# Designing a minibinder for a DUF192 domain-containing protein

The target is a DUF192 domain-containing protein from unclassified Nitrospirota, or possibly one domain of it.

Target sequence: MRSEAPKIYNVTLLCDTPDLRTKGLQGFRQLEQDEAALFVFERTGPVSFWMGSVTFPIDIIFIGPDSKVGRVYPFCKPASLDVYPSIGSVKWVIETAAGSGISVGDSVKFSSELGARSAE

Starting binder sequence: NGQMTLEGMIELMKLVMKMYKNGELSEEEFRKKLAALYIAMKADEEGRKIFDKLYDEFEKEIEQ

Modelled complex:
Amino acid sequence: MRSEAPKIYNVTLLCDTPDLRTKGLQGFRQLEQDEAALFVFERTGPVSFWMGSVTFPIDIIFIGPDSKVGRVYPFCKPASLDVYPSIGSVKWVIETAAGSGISVGDSVKFSSELGARSAE
Amino acid sequence: NGQMTLEGMIELMKLVMKMYKNGELSEEEFRKKLAALYIAMKADEEGRKIFDKLYDEFEKEIEQ
Repeated sequence: MRSEAPKIYNVTLLCDTPDLRTKGLQGFRQLEQDEAALFVFERTGPVSFWMGSVTFPIDIIFIGPDSKVGRVYPFCKPASLDVYPSIGSVKWVIETAAGSGISVGDSVKFSSELGARSAE
Repeated sequence: NGQMTLEGMIELMKLVMKMYKNGELSEEEFRKKLAALYIAMKADEEGRKIFDKLYDEFEKEIEQ
């Protein structure tokens, strides 16, 4: 019934405003395997992401309002001209170092600290 | 990396079409990139209309 122990990521970048979400990992160094950028959307809806201005490969993981992964784009290449649209409505997006192993249907739990960061 | 805006998608679509005309993308790569842009832009009616307009203009330009 219960699977493996959950994999825990340290959120090193919180993108909870339109400007922060557009900038993403621009100017950042390679993420470590236990690090993630977290994008938070106050209104759910379809979203699209891309790899502009990022110099290292990443996984892009789309999470619906049910806290389950709805789409994964693994091994997104730096400087790619591809667009990575969600399948449906998205509440959160996580970007990790490439090769995370995160799969559609995985459940995700978030720290309550997100509210405090958003108030700033 | 970051979230695409409609303005960003428009600029990317124009770049992809230019690269294809210049021989910098195969037809398979071009079709794949445009299909993803269509899905992304059709998320709202304004984006869908702009996509259709840009694609129609591109097709006419190539035929001439």

All structures and outcomes here were computed rather than measured, with each effect judged by comparing predicted interfaces.

1. N1G, in the binder's N-terminal loop, was a predicted gain over the starting design. The asparagine had touched target L25, M51 and V54 and hydrogen-bonded to the backbone of L25 and G52. Glycine gave those contacts up, but its backbone kept hydrogen bonds to target W50 and E95 and added one to L25. Binder Q3 also gained a side-chain hydrogen bond to target R21. Removing the side chain may have let the main chain settle more comfortably. This design became the reference, the running best on which new mutations were made and judged.

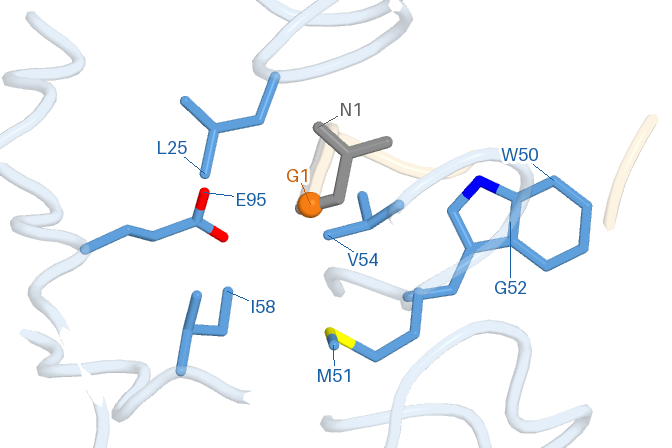
Binder N1G, with the old residue in gray, the new one in orange, and target residues including L25, W50 and E95 in blue. Throughout, dashed lines are the polar contacts of just the one model drawn; the description keeps to bonds found in a majority of the models.

2. Q3A/K33L was disfavored by the calculation and set aside. In the binder's loop, alanine kept the backbone bond to target R21 but lost the side-chain bond and the contact with target F41. In helix 2, leucine replaced a salt bridge to target D82 with packing against L81 and D82. Both mutations removed a polar interaction, so either could have been responsible.

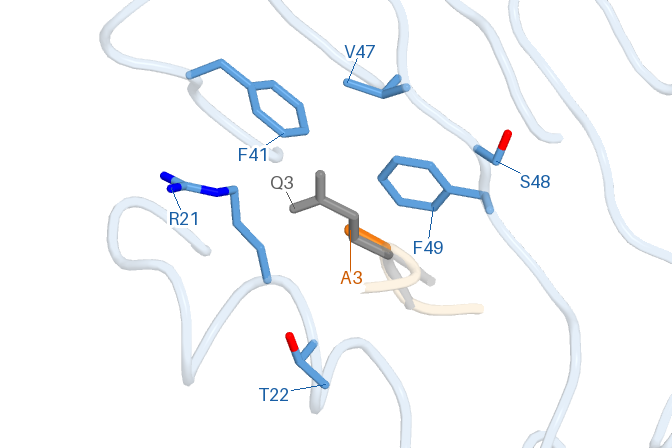
Binder Q3A beside target R21, F41 and F49.

3. A43E, toward the end of the binder's helix 2, was predicted to be harmful, and the reference stayed as it was. Alanine and glutamate both rested against target P46. The new carboxylate found no polar partner, so it may have paid a price for approaching the interface with nothing in return.

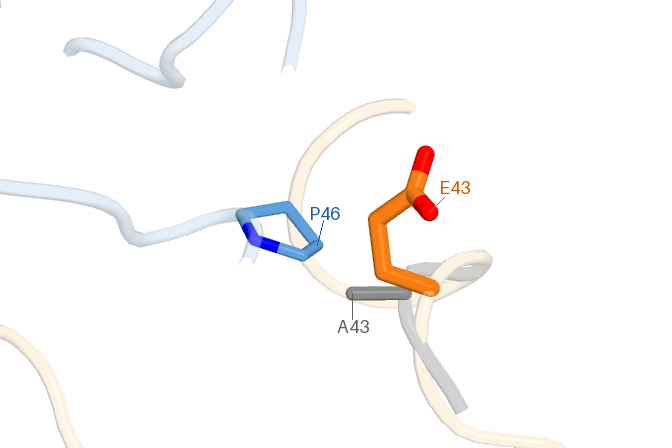
Binder A43E next to target P46.

4. With A40I in helix 2, the modelled interface deteriorated, and the mutation was dropped. The alanine had only grazed target S48, V83 and P85. Isoleucine made firmer contact with V83, and more binder residues reached target L81, but binder M4 lost target F49 and binder I39 lost P85. The branched side chain may have shifted how the helices sat on the target.

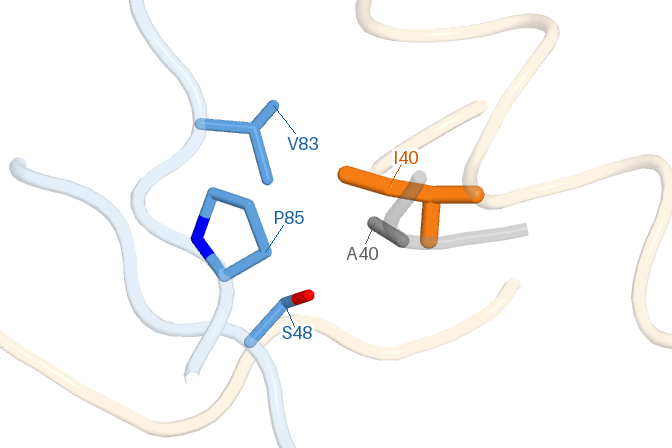
Binder A40I among target S48, V83 and P85.

5. Q3A/A43E was a predicted loss and was not kept. Shortening binder Q3 again removed its contact with target F41 and its side-chain bond to target R21, while the glutamate in helix 2 still touched only target P46. Neither mutation brought a new interaction to offset those losses.

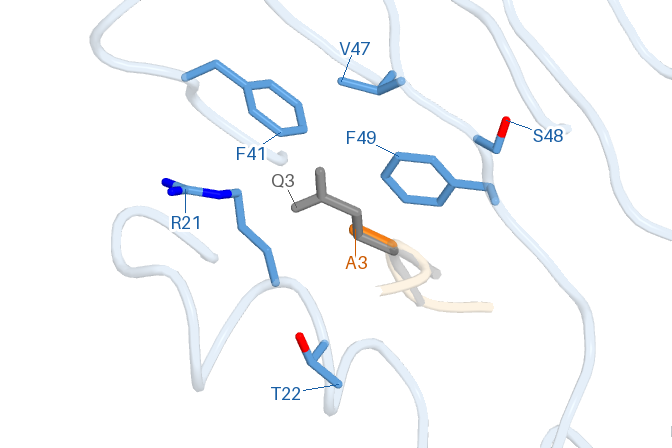
Binder Q3A, with target R21, F41 and F49 nearby.

6. Q3A/M19R was predicted to be about neutral, leaving the reference unchanged. Alanine shed the same contacts as before. In helix 1, arginine lay against target L81 as methionine had, while binder K33 gained contact with L81 and binder L15 lost it. Since the other Q3A pairs had fared worse, arginine may have offered some compensation, though the contacts did not show how.

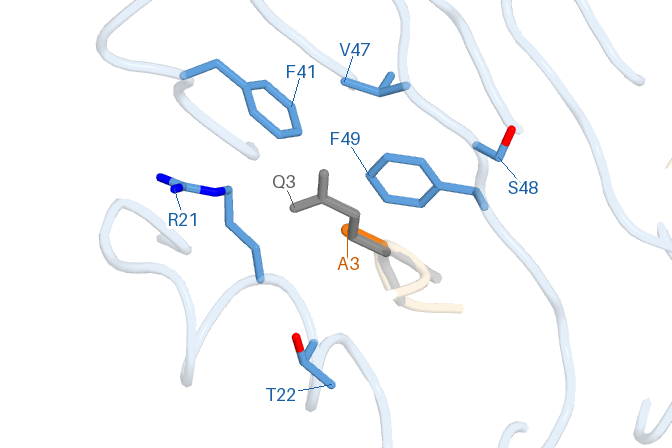
Binder Q3A and its target neighbors, including R21, V47 and F49.

7. L15E/I39L was predicted to bind worse and was discarded. Binder L15, in helix 1, had made a hydrophobic contact with target L81 that glutamate did not maintain. In helix 2, leucine still met target P85, as isoleucine had. Putting a charge beside a nonpolar patch was a plausible cause, but the altered shape at position 39 could also have mattered.

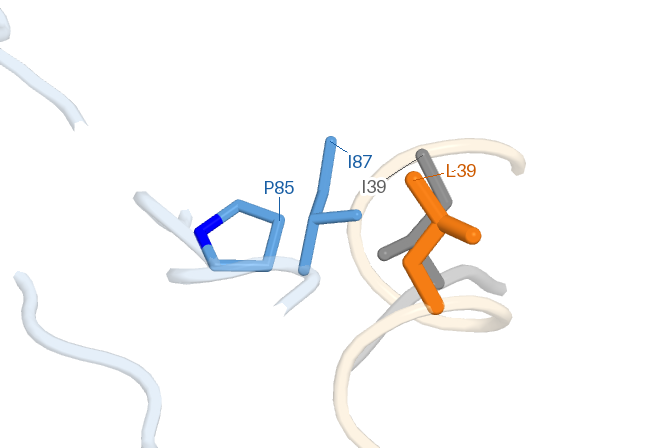
Binder I39L alongside target P85 and I87.

8. G8Q/A43E was favored by the calculation and became the reference. In helix 1, glutamine reached target W50, where glycine had made no lasting contact. Binder E43 now touched target V47 as well as P46 and hydrogen-bonded to both the backbone and side chain of target S48, although binder M4 lost its packing against target S48 and F49. Because A43E alone had been disfavored, G8Q evidently made the difference, either through its own contact or by helping the glutamate find partners.

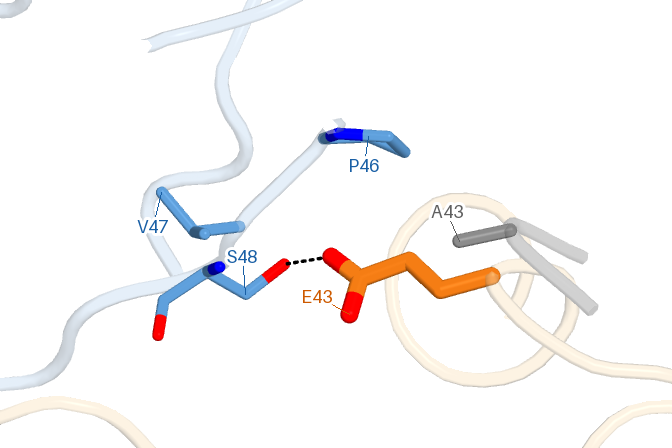
Binder A43E with target P46, V47 and S48.

9. T5S/A36M brought a predicted loss and was left behind. Binder T5, in the loop, had brushed target T22, whereas serine made no consistent contact. In helix 2, methionine touched target P85 in place of alanine's partner, V83. Binder E43 also lost target V47 and its hydrogen bonds to S48. The larger side chain may have displaced the helix, but neither mutation was tested alone.

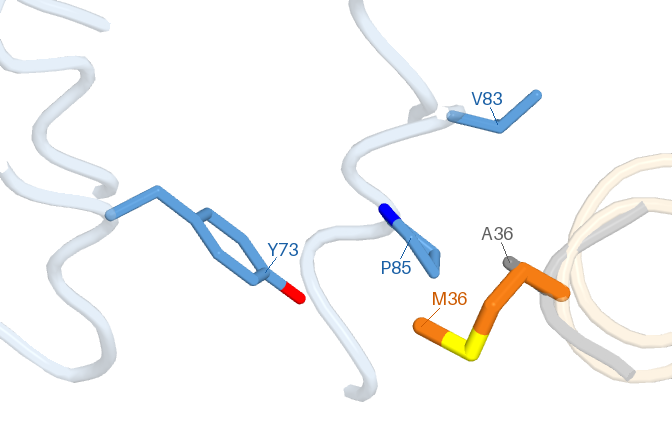
Binder A36M near target Y73, V83 and P85.

10. L12A/E43Y made the modelled interface deteriorate sharply, so the reference stood. Binder L12, in helix 1, had spanned target W50 and L81, and alanine held neither. Tyrosine at binder position 43 kept only target P46, giving up V47 and the hydrogen bonds to S48. Hydrophobic packing and polar bonding were lost together, and their shares of the damage could not be separated.

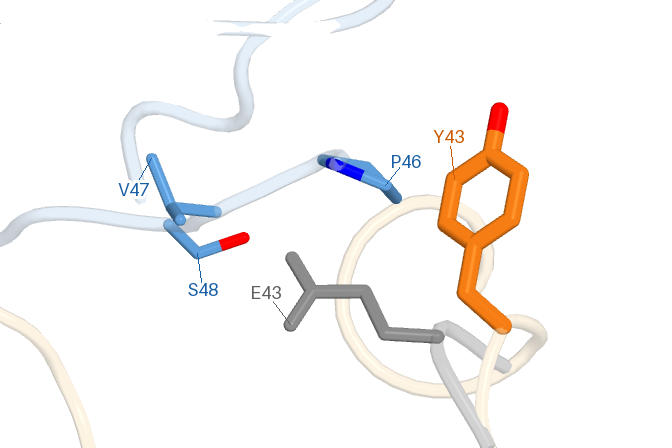
Binder E43Y beside target P46, V47 and S48.

11. L12T was predicted to be helpful and was carried forward. The smaller threonine only skimmed target W50 and L81, which leucine had contacted fully, while binder I39 gained a contact with target I87. The local contacts did not explain the gain. One possibility is that a medium-sized side chain let the binder sit better overall while keeping a light touch that alanine had lacked.

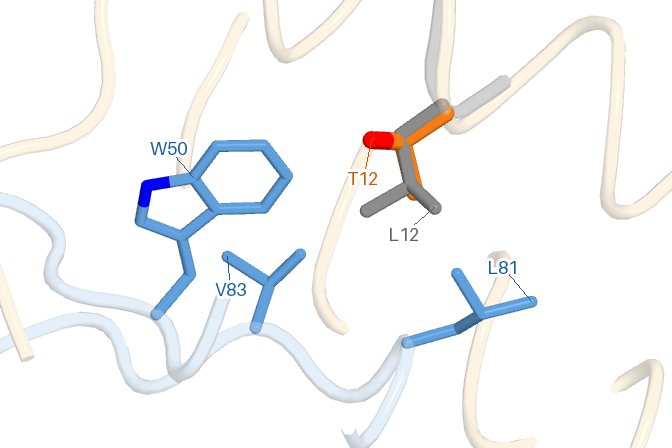
Binder L12T among target W50, L81 and V83.

12. I39A produced a large predicted loss and was rejected. Isoleucine in helix 2 had lain against target P85 and I87, but alanine reached only P85. As a single mutation, this was good evidence that hydrophobic bulk mattered here, probably because it covered the neighboring nonpolar side chains.

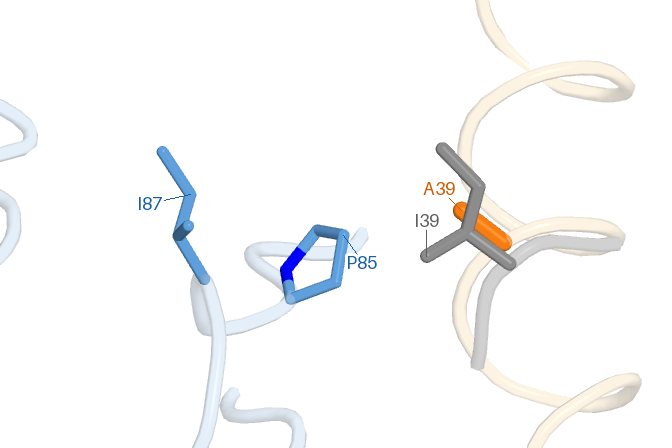
Binder I39A next to target P85 and I87.

13. K33R/E43Y was strongly disfavored by the calculation and was not adopted. Arginine preserved the salt bridge to target D82. Tyrosine touched target P46, which was also the glutamate's only contact in this reference, and binder I39 lost target I87. Those changes explained little of so large an effect. E43Y had now appeared in two strongly disfavored pairs, casting suspicion on its bulky ring without isolating it.

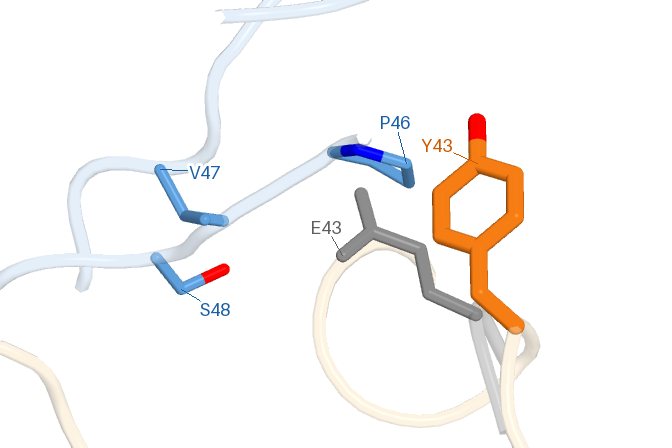
Binder E43Y, shown with target P46, V47 and S48.

14. Q3A/K33L, tried on the updated reference, was predicted to bind much worse and was dropped again. As in round 2, the binder lost its side-chain bond to target R21, its contact with F41 and its salt bridge to D82. This time binder T5 also came away from target T22, and binder I39 from target I87, which may account for the heavier penalty.

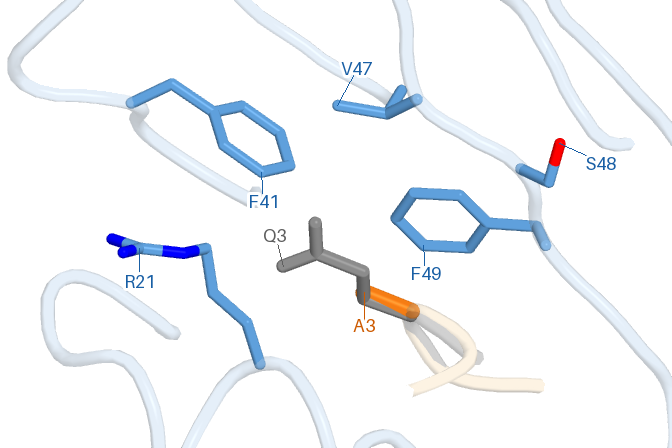
Binder Q3A near target R21, F41, S48 and F49.

15. Q3V was predicted to be very harmful, so glutamine stayed. Valine kept the backbone bond to target R21 and the packing against R21, F41 and F49, and even added target V47. It could not make the side-chain hydrogen bond to R21, however, and its branching close to the backbone may have suited the loop poorly. Touching more of the target did not make it a better fit.

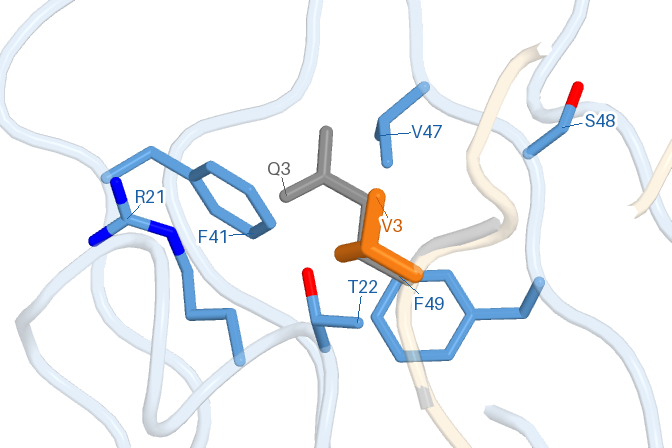
Binder Q3V among target R21, F41, V47 and F49.

16. With M19R/D44S, the modelled interface improved, and both mutations entered the reference. Arginine kept methionine's contact with target L81, binder V16 gained one there, and binder T5 lost target T22. Position 44, in the loop after helix 2, had no stable target contact before or after. Both mutations made the binder's net charge more positive, which might suit the area around target D82, but neither could be credited alone.

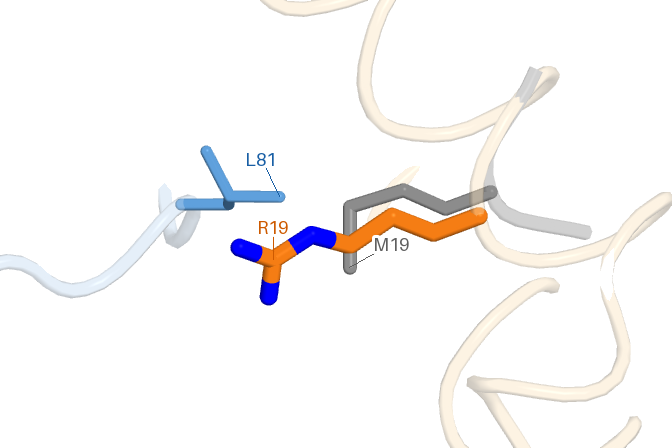
Binder M19R beside target L81.

17. Q3A on its own was a predicted loss and was not retained. Alanine kept the backbone bond to target R21 but lost F41, and binder E43 lost target V47 and its bonds to S48. In this reference the glutamine had no side-chain bond to R21, so that bond could not be its whole value. Together with the valine result, this suggested that glutamine's length and shape helped seat the binder.

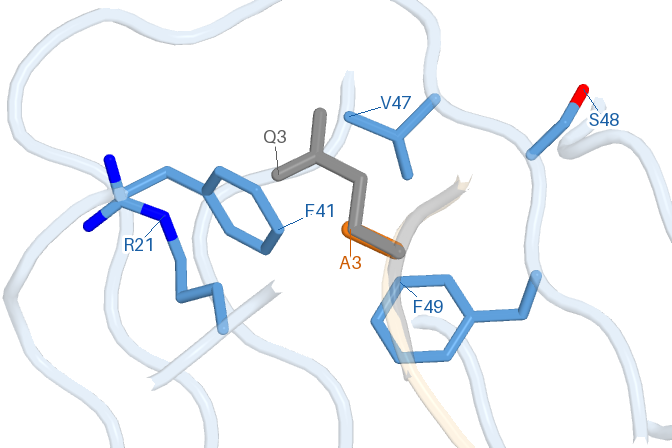
Binder Q3A with target R21, F41, V47, S48 and F49.

18. G1R/G2M was heavily disfavored by the calculation and was discarded. Both binder glycines had made backbone hydrogen bonds to target W50, and G1 had also bonded to target L25 and E95. The replacements could not be placed reliably, so their contacts were unknown. Long side chains may not fit where the main chain runs so close to the target.

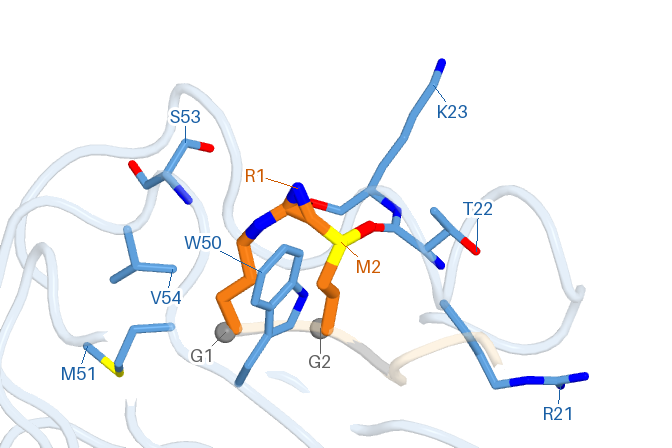
Binder G1R/G2M, with target residues including R21, W50, M51 and V54.

The best design overall came from round 16 and carried N1G/G8Q/L12T/M19R/A43E/D44S. It was predicted to bind far better than the starting design, and its interface was modelled with confidence.

Final binder sequence: GGQMTLEQMIETMKLVMKRYKNGELSEEEFRKKLAALYIAMKESEEGRKIFDKLYDEFEKEIEQ

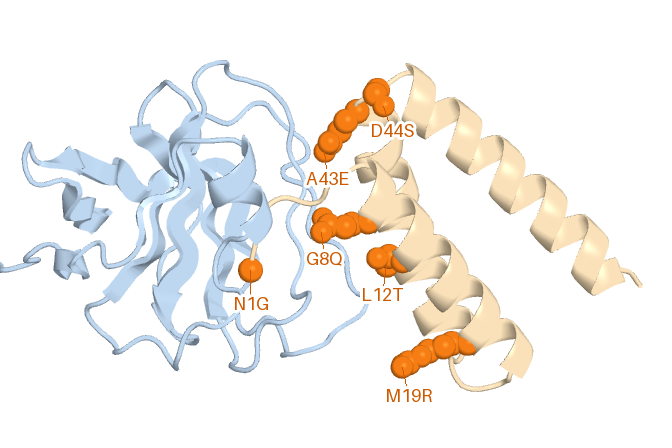
The final complex, with the target in pale blue, the binder in pale orange, and side chains that differ from the start as orange spheres.

Against this target, the predictions favor a slim N-terminal loop that binds through its backbone. Binder G1, G2, Q3 and M4 together made main-chain hydrogen bonds to target R21, L25, S48, W50 and E95. Glycine was preferred at the first two positions and glutamine at the third, where it lay against target R21, F41 and F49.

On the helices, the predictions favor nonpolar contact supported by well-placed polar groups. Binder L15, V16, R19 and K33 gathered around target L81, with K33 also forming a salt bridge to D82. Binder A36 and L37 covered target V83, and position 39 needed a substantial hydrophobic side chain beside target P85. Threonine was preferred to leucine at binder position 12. Glutamate at 43, able to bond to target S48, was favored only in company with binder Q8, which lay against target W50.

The clearest things to avoid in the binder, according to the single-mutation predictions, are alanine or valine at position 3, alanine at 39 and isoleucine at 40. Paired mutations argue less directly against bulky residues at positions 1 and 2, an acid at 15, loss of the positive charge at 33, methionine at 36 and tyrosine at 43.